# Minibinder variants against a bacterial replication initiation protein

The site on this bacterial replication initiation protein posed a mixed chemical problem. It presented a strand whose backbone was available for hydrogen bonding, several basic side chains, and loops carrying aromatic and aliphatic groups. A binder had to accommodate all three on one surface.

Target sequence: MHNAALELFNERLPHKPYFSDDLHFGVRIAGKERAILAKYIQFNQPHAMFWLGFDVDRAGSAIDWSDRNAPAPTLTITNPENGHAHLLYALENSIRTAPDGKIKPLRYAASVETALRKTSEAAAGYSGLICKHPNHHHWKIAVWQPKLYTLDWLAD

Starting minibinder, 92 residues: GSREIRTTRTTREFQMQVRDPDSGRLVNVVVINTRTRVTVGDGEEDEEVIIRVIADYPPMFERLFKHALEAHAEAPDDVDRFFAIFAAKARQ

Modelled complex:
């Protein structure tokens, strides 16, 4: 793990992430030391959104965002068997999602997420809670854009 | 050293039926919450939770799974509230 984006992903992990090797057998909630080897992992903290995540279920998902005029994801995490990918966009400033947080930033983040999902033609049913773990050997990882995004930039 | 490890595991289940709005299909759902409590030494305690969702209609899995994770976040220490919150979300 020697890429700035991957280091950032690890730094932003929750203290007790949700993780799993097979979602149909359940999700485990336990300490980070157990979670770091799992196939799937929670990528946002419970009360702070650090990433926008999207699920693209097409062959070539890791690169077709460029053909659709979507911004380059920070990371794509691809299933090498079928080409389906999760696209993650690192935010420069986290969005507070705690119950006592402000509603206007949440509404803005949701509108940006909706527009970007549309542009990427990403799956509407994706939960956005758990992603393919970028450090797991099962997946193919690409770092496209190491910079952090603001919502204003992604909205443009 | 001489630290004892004690493990207690409690499993709770909740069943319901949910109508999938896209297909109109009535889906049978089981949600399982397993808590493992590990006590180390004289009082250090840690908890591990396993949440499993079983649905007999695969397209509903992601949505139901999201509801279960949200319910756990709202009621991490109260399984009765966890099931109540899940059921409310699933019926929406």
């Amino acid at each position: 793990m020697h890429n700035a984006a991957l280091e950032l992903f690890n730094e932003r992990l929750p203290h007790k992430p949700y993780f799993s090797d097979d979602l149909h057998f359940g999700v485990r909630i336990a300490g980070k030391e157990r979670a770091i080897l799992a196939k799937y992992i929670q990528f946002n903290q419970p009360h702070a959104m650090f990433w926008l995540g999207f699920d693209v279920d097409r062959a070539g998902s890791a690169i077709d965002w460029s053909d659709r005029n979507a911004p380059a994801p920070t990371l794509t995490i691809t299933n090498p068997e079928n080409g389906h990918a999760h696209l993650l966009y690192a935010l420069e400033n986290s969005i507070r999602t705690a119950p006592d947080g402000k509603i206007k930033p949440l509404r803005y983040a949701a509108s940006v997420e909706t527009a970007l999902r549309k542009t990427s033609e990403a799956a509407a049913g994706y939960s956005g809670l758990i992603c393919k773990h970028p450090n797991h050997h099962h997946w193919k990882i690409a770092v496209w854009q190491p910079k952090l995004y603001t919502l204003d930039w992604l909205a443009d | 050293g001489s630290r004892e490890i004690r493990t207690t595991r409690t499993t709770r289940e909740f069943q319901m039926q949910v109508r999938d709005p896209d297909s109109g299909r009535l889906v049978n759902v089981v949600v399982i919450n397993t808590r493992t409590r590990v006590t180390v030494g004289d009082g250090e305690e840690d908890e591990e939770v396993i949440i499993r969702v079983i649905a007999d209609y695969p397209p509903m899995f992601e949505r139901l799974f999201k509801h279960a994770l949200e319910a756990h976040a709202e009621a991490p220490d109260d399984v009765d509230r966890f099931f109540a919150i899940f059921a409310a979300k699933a019926r929406q």

All structures and binding outcomes described here came from computation, and none from experiment.

In the starting model, binder strand 3 paired with a target strand, with backbone hydrogen bonds from binder V49 to target I29 and from binder I51 to target V27. Binder helix 1 lay against a surface that included target Y18, L23 and L129. Each candidate added one mutation to the incumbent, the best design up to that point, and was compared with it.

## Strand 3 and the target arginines

The first candidate carried E48R, and computed binding went down sharply. In the starting design, E48 on binder strand 3 formed salt bridges with target R28 and R34 and rested against target A30. The mutant could not be placed reliably on the target, so its contacts were unknown. The likely cause was charge reversal, which would replace two attractive interactions with repulsion among three arginines.

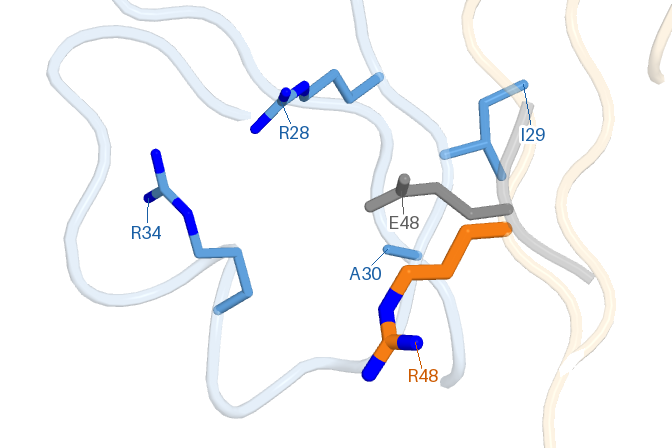
E48R is shown with target R28, I29, A30 and R34, with the old side chain in gray, the new one in orange and target residues in blue. Dashes in these pictures mark polar contacts in a single prediction; the description keeps to bonds found in a majority of the models.

E48W was predicted to be deleterious as well, though less severely, and again gave no dependable bound structure. Tryptophan is bulky and uncharged, so it would forfeit both salt bridges without adding charge repulsion. That difference fitted the order of the two results and suggested that this position needed a negative charge. The starting design remained the incumbent.

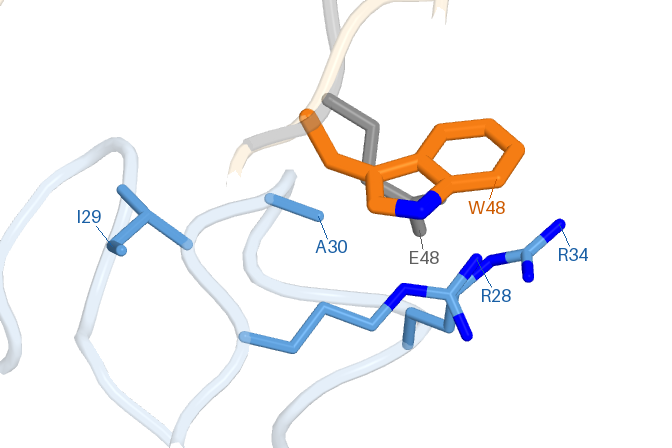
E48W is shown beside target R28, I29, A30 and R34.

## The rim of the interface and beyond

E70Q, in helix 1, left computed binding essentially unchanged. The glutamate had made no consistent contact with the target, and the glutamine only grazed target L129. Removing the charge apparently neither broke nor created anything of importance, and the mutation was not retained.

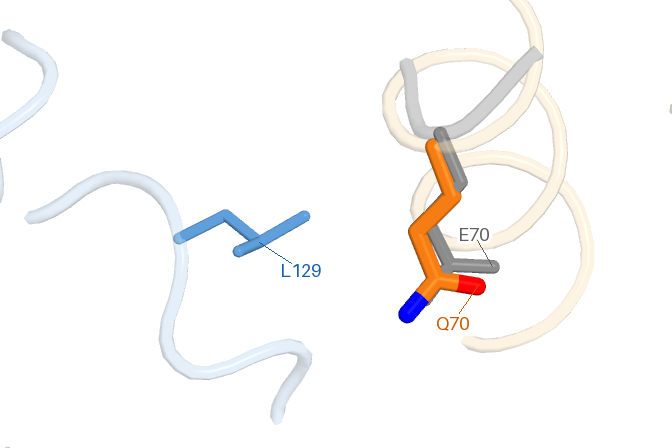
E70Q is shown near target L129.

The loop mutation E4A was predicted to be neutral. Neither side chain engaged the target steadily, so shortening this residue had no evident route to influence the interface. The incumbent kept E4.

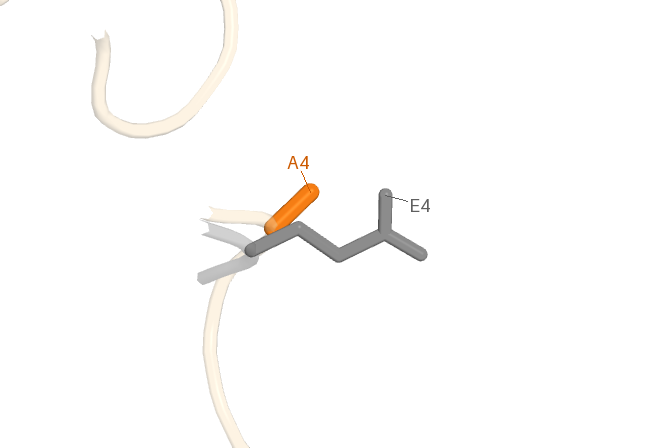
E4A is shown with no target residue close enough to be drawn.

## Helix 1 and the surrounding scaffold

With H72R, computed binding went up. The histidine in helix 1 had packed against target Y18 and I29, whereas the arginine in this model contacted only Y18. A long side chain ending in a flat, positively charged group can sit favorably against a tyrosine ring, but the contacts alone did not explain the gain. This candidate became the incumbent.

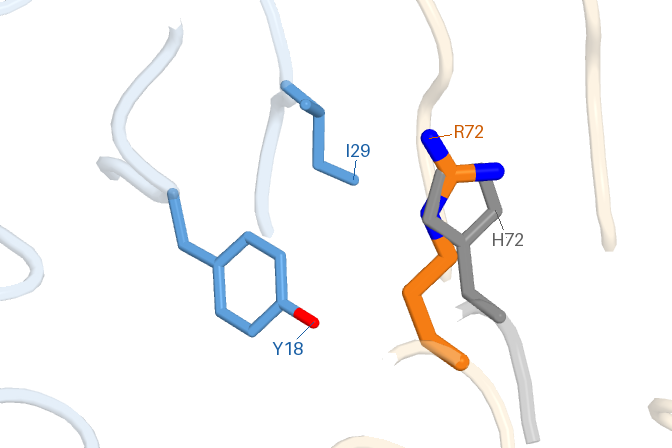
H72R is shown with target Y18 and I29.

At the adjacent position, A73Q was predicted to be beneficial. The alanine had offered only a backbone hydrogen bond to target Y18. Glutamine preserved that bond and added another to target Q42. The gain probably came from an amide side chain long enough to reach a polar partner, and Q73 was carried forward together with R72.

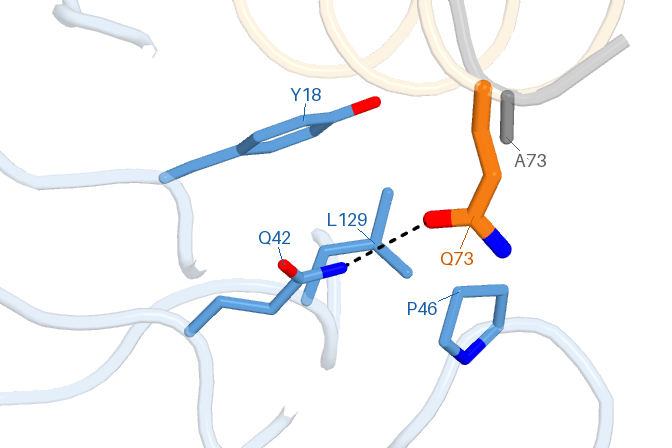
A73Q is shown among target Y18, Q42, P46 and L129.

N33V, on binder strand 2, made no appreciable difference to computed binding. Neither asparagine nor valine held a steady contact with the target. Elsewhere, binder Q73 gained packing against target Y18, without a detectable benefit, and the mutation was set aside.

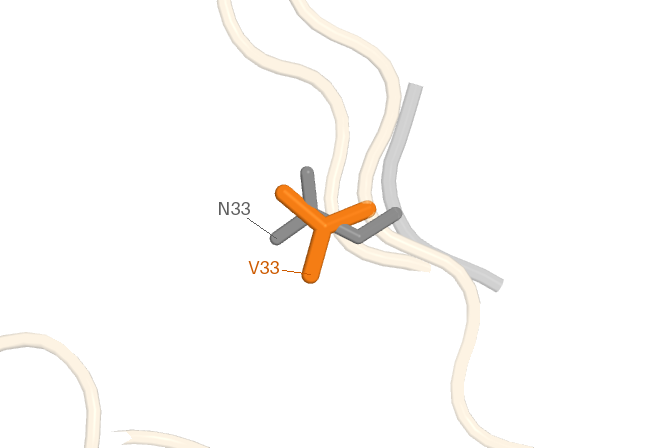
N33V is shown without target residues, as none lies near enough to be drawn.

Computed binding went down with R72T. In the incumbent, which now included Q73, binder R72 touched both target Y18 and I29, but the short threonine reached only I29. Binder Q73 also exchanged its backbone hydrogen bond to target Y18 for a side-chain hydrogen bond and packing with that residue. The result suggested that contact between position 72 and the tyrosine mattered, although the change at Q73 might have contributed. R72 was kept.

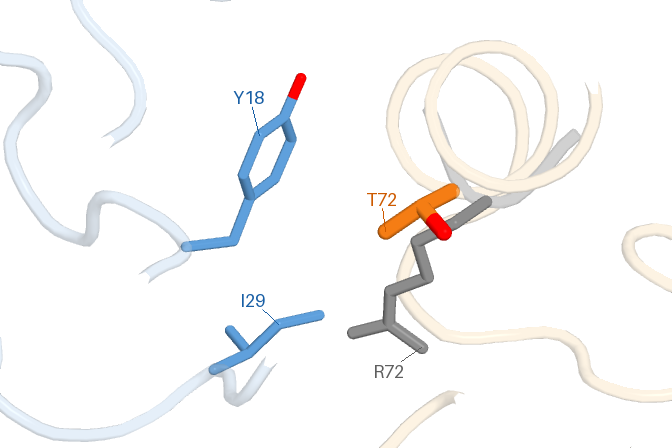
R72T is shown next to target Y18 and I29.

Q73M was predicted to be neutral. Methionine lost the backbone hydrogen bond to target Y18 and the bond to target Q42, and instead lay against target Y18 and L129. Nonpolar packing appeared to compensate for the lost polar interactions, implying that a long side chain could serve here in either way. The incumbent retained glutamine.

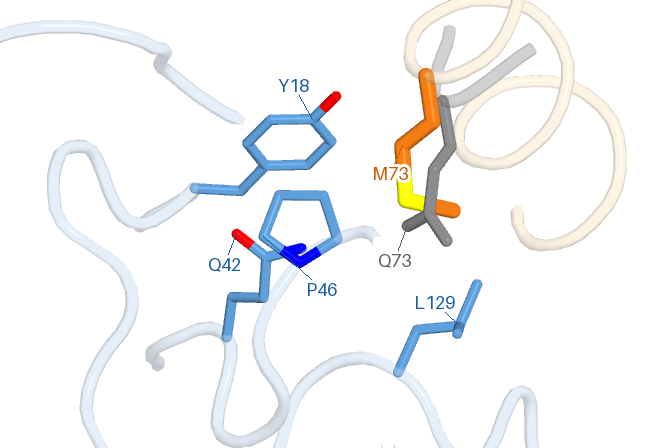
Q73M is shown with target Y18, Q42, P46 and L129.

Earlier in helix 1, F61Q left computed binding about level. The phenylalanine had packed against target L23 and H24, while the glutamine made no lasting contact. Farther along the helix, binder L69 gained a backbone hydrogen bond to target Y18, and binder Q73 gained packing with target Y18 and P46. Either these additions offset the loss or the ring had contributed little. F61 stayed in place.

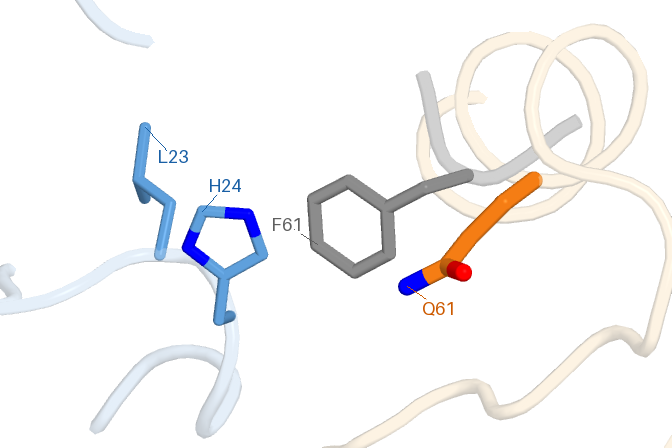
F61Q is shown beside target L23 and H24.

The candidate with R72L was predicted to bind less well than the incumbent. Like threonine, leucine kept the contact with target I29 but lost that with target Y18, and binder Q73 rearranged its contacts in the same way. A small polar residue and a larger hydrophobic one had thus behaved alike, supporting the inference that touching I29 could not substitute for engaging the tyrosine. The mutation was rejected.

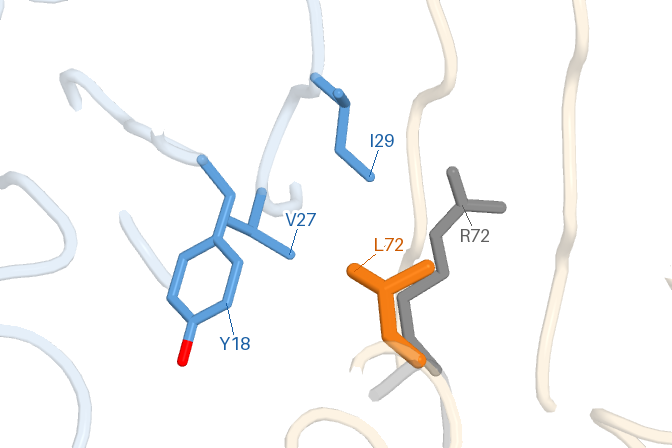
R72L is shown with target Y18, V27 and I29.

## Side chains along the paired strand

I50E was predicted to be neutral. Both isoleucine and glutamate packed against target R28, and the new carboxylate formed no salt bridge with it. Elsewhere, binder D46 gained a salt bridge and binder E47 a backbone hydrogen bond, both to target K16. Binder L69 gained a backbone hydrogen bond to target Y18 but lost contact with target V27. Placing an acid beside an arginine brought no net advantage here, and I50 was retained.

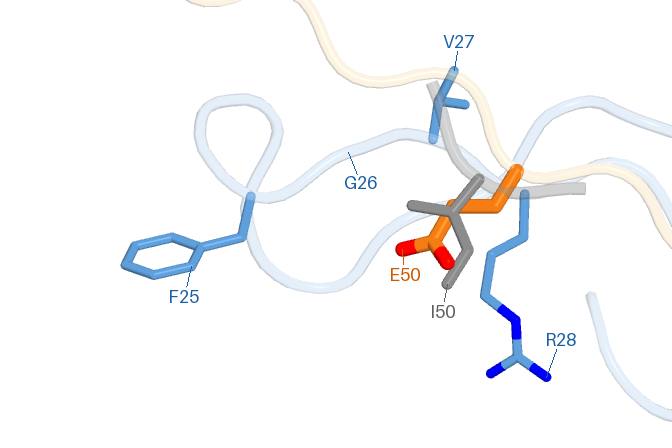
I50E is shown alongside target F25, G26, V27 and R28.

R52F sent computed binding down. The arginine had hydrogen-bonded to the backbone of target H24 while lying against target F25 and G26. Phenylalanine preserved the packing, but its side chain could not donate a hydrogen bond, which was the most plausible source of the loss. New packing between binder Q73 and target Y18 did not make up the difference, so R52 remained.

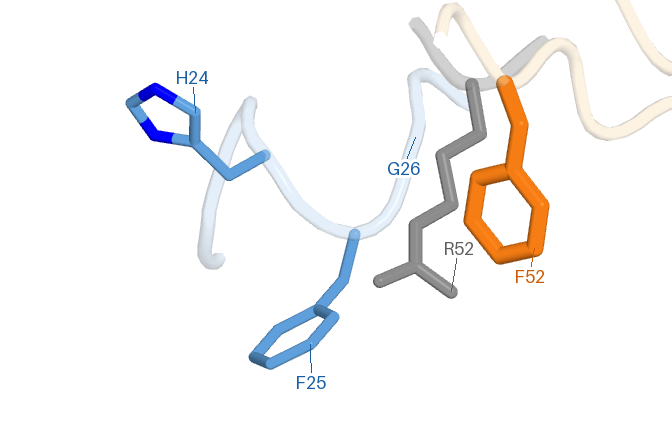
R52F is shown with target H24, F25 and G26.

## The packing face of helix 1

Computed binding went up with F65L. The phenylalanine had contacted target L23 and V27, whereas leucine contacted only L23. The smaller side chain may have let the helix sit more comfortably against this hydrophobic surface, but the contacts themselves gave no explanation. The candidate became the incumbent, adding L65 to R72 and Q73.

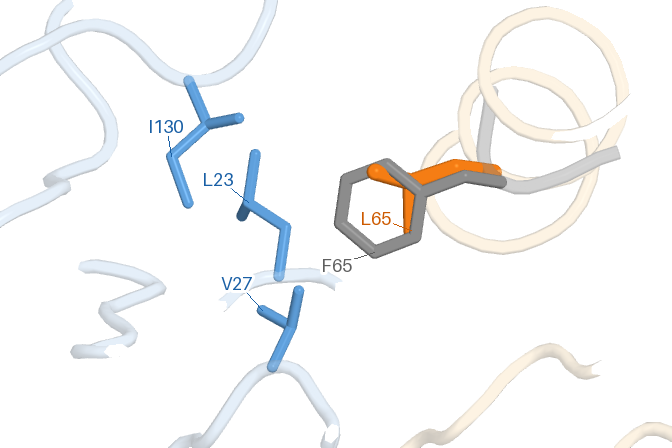
F65L is shown near target L23, V27 and I130.

In this background, the reversion R72H was predicted to be neutral. Arginine had touched only target Y18, and histidine touched both Y18 and I29. Backbone hydrogen bonds also appeared from binder E47 to target K16 and from binder L69 to target Y18. Unlike threonine and leucine, histidine maintained the tyrosine contact, which might explain why it was tolerated. The earlier advantage of arginine therefore seemed to depend on the surrounding residues. The incumbent kept R72.

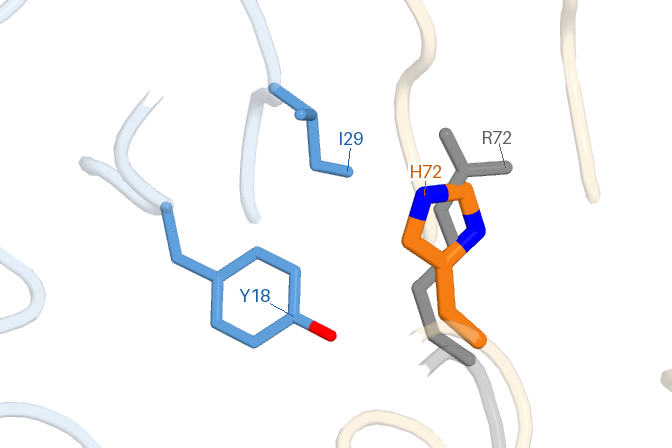
R72H is shown with target Y18 and I29.

## The interface as a whole

The best design combined F65L, H72R and A73Q. Its computed binding was far above that of the starting design, and its interface was predicted with confidence.

Final sequence: GSREIRTTRTTREFQMQVRDPDSGRLVNVVVINTRTRVTVGDGEEDEEVIIRVIADYPPMFERLLKHALEARQEAPDDVDRFFAIFAAKARQ

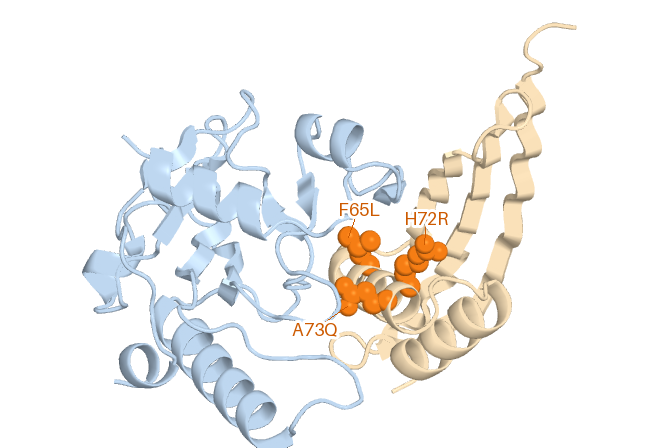
The final complex is shown with the target in pale blue, the binder in pale orange and the side chains that differ from the start as orange spheres.

The predictions favored a binder that paired its strand backbone, at V49 and I51, with target I29 and V27, and flanked that pairing with two charged residues. Binder position 48 called for an acid facing target R28 and R34. Position 52 called for a long hydrogen-bond donor, such as arginine, able to reach the backbone of target H24.

On helix 1, where binder L69 packed against target Y18, V27 and L129, the predictions preferred leucine to phenylalanine at position 65. They also favored a side chain at 72 that contacted target Y18, either arginine or, alongside L65 and Q73, histidine. At 73, glutamine outperformed alanine, and methionine did about as well as glutamine. Binder positions 4, 33, 50, 61 and 70 each tolerated the one substitution tried. Binder E62 lay near the like-charged target D55, a possible liability that went untested.

The changes predicted to be deleterious, and so best avoided, were a bulky aromatic or especially a positive charge at binder position 48, removal of the hydrogen-bond donor at 52, and residues at 72 that lost contact with the target tyrosine.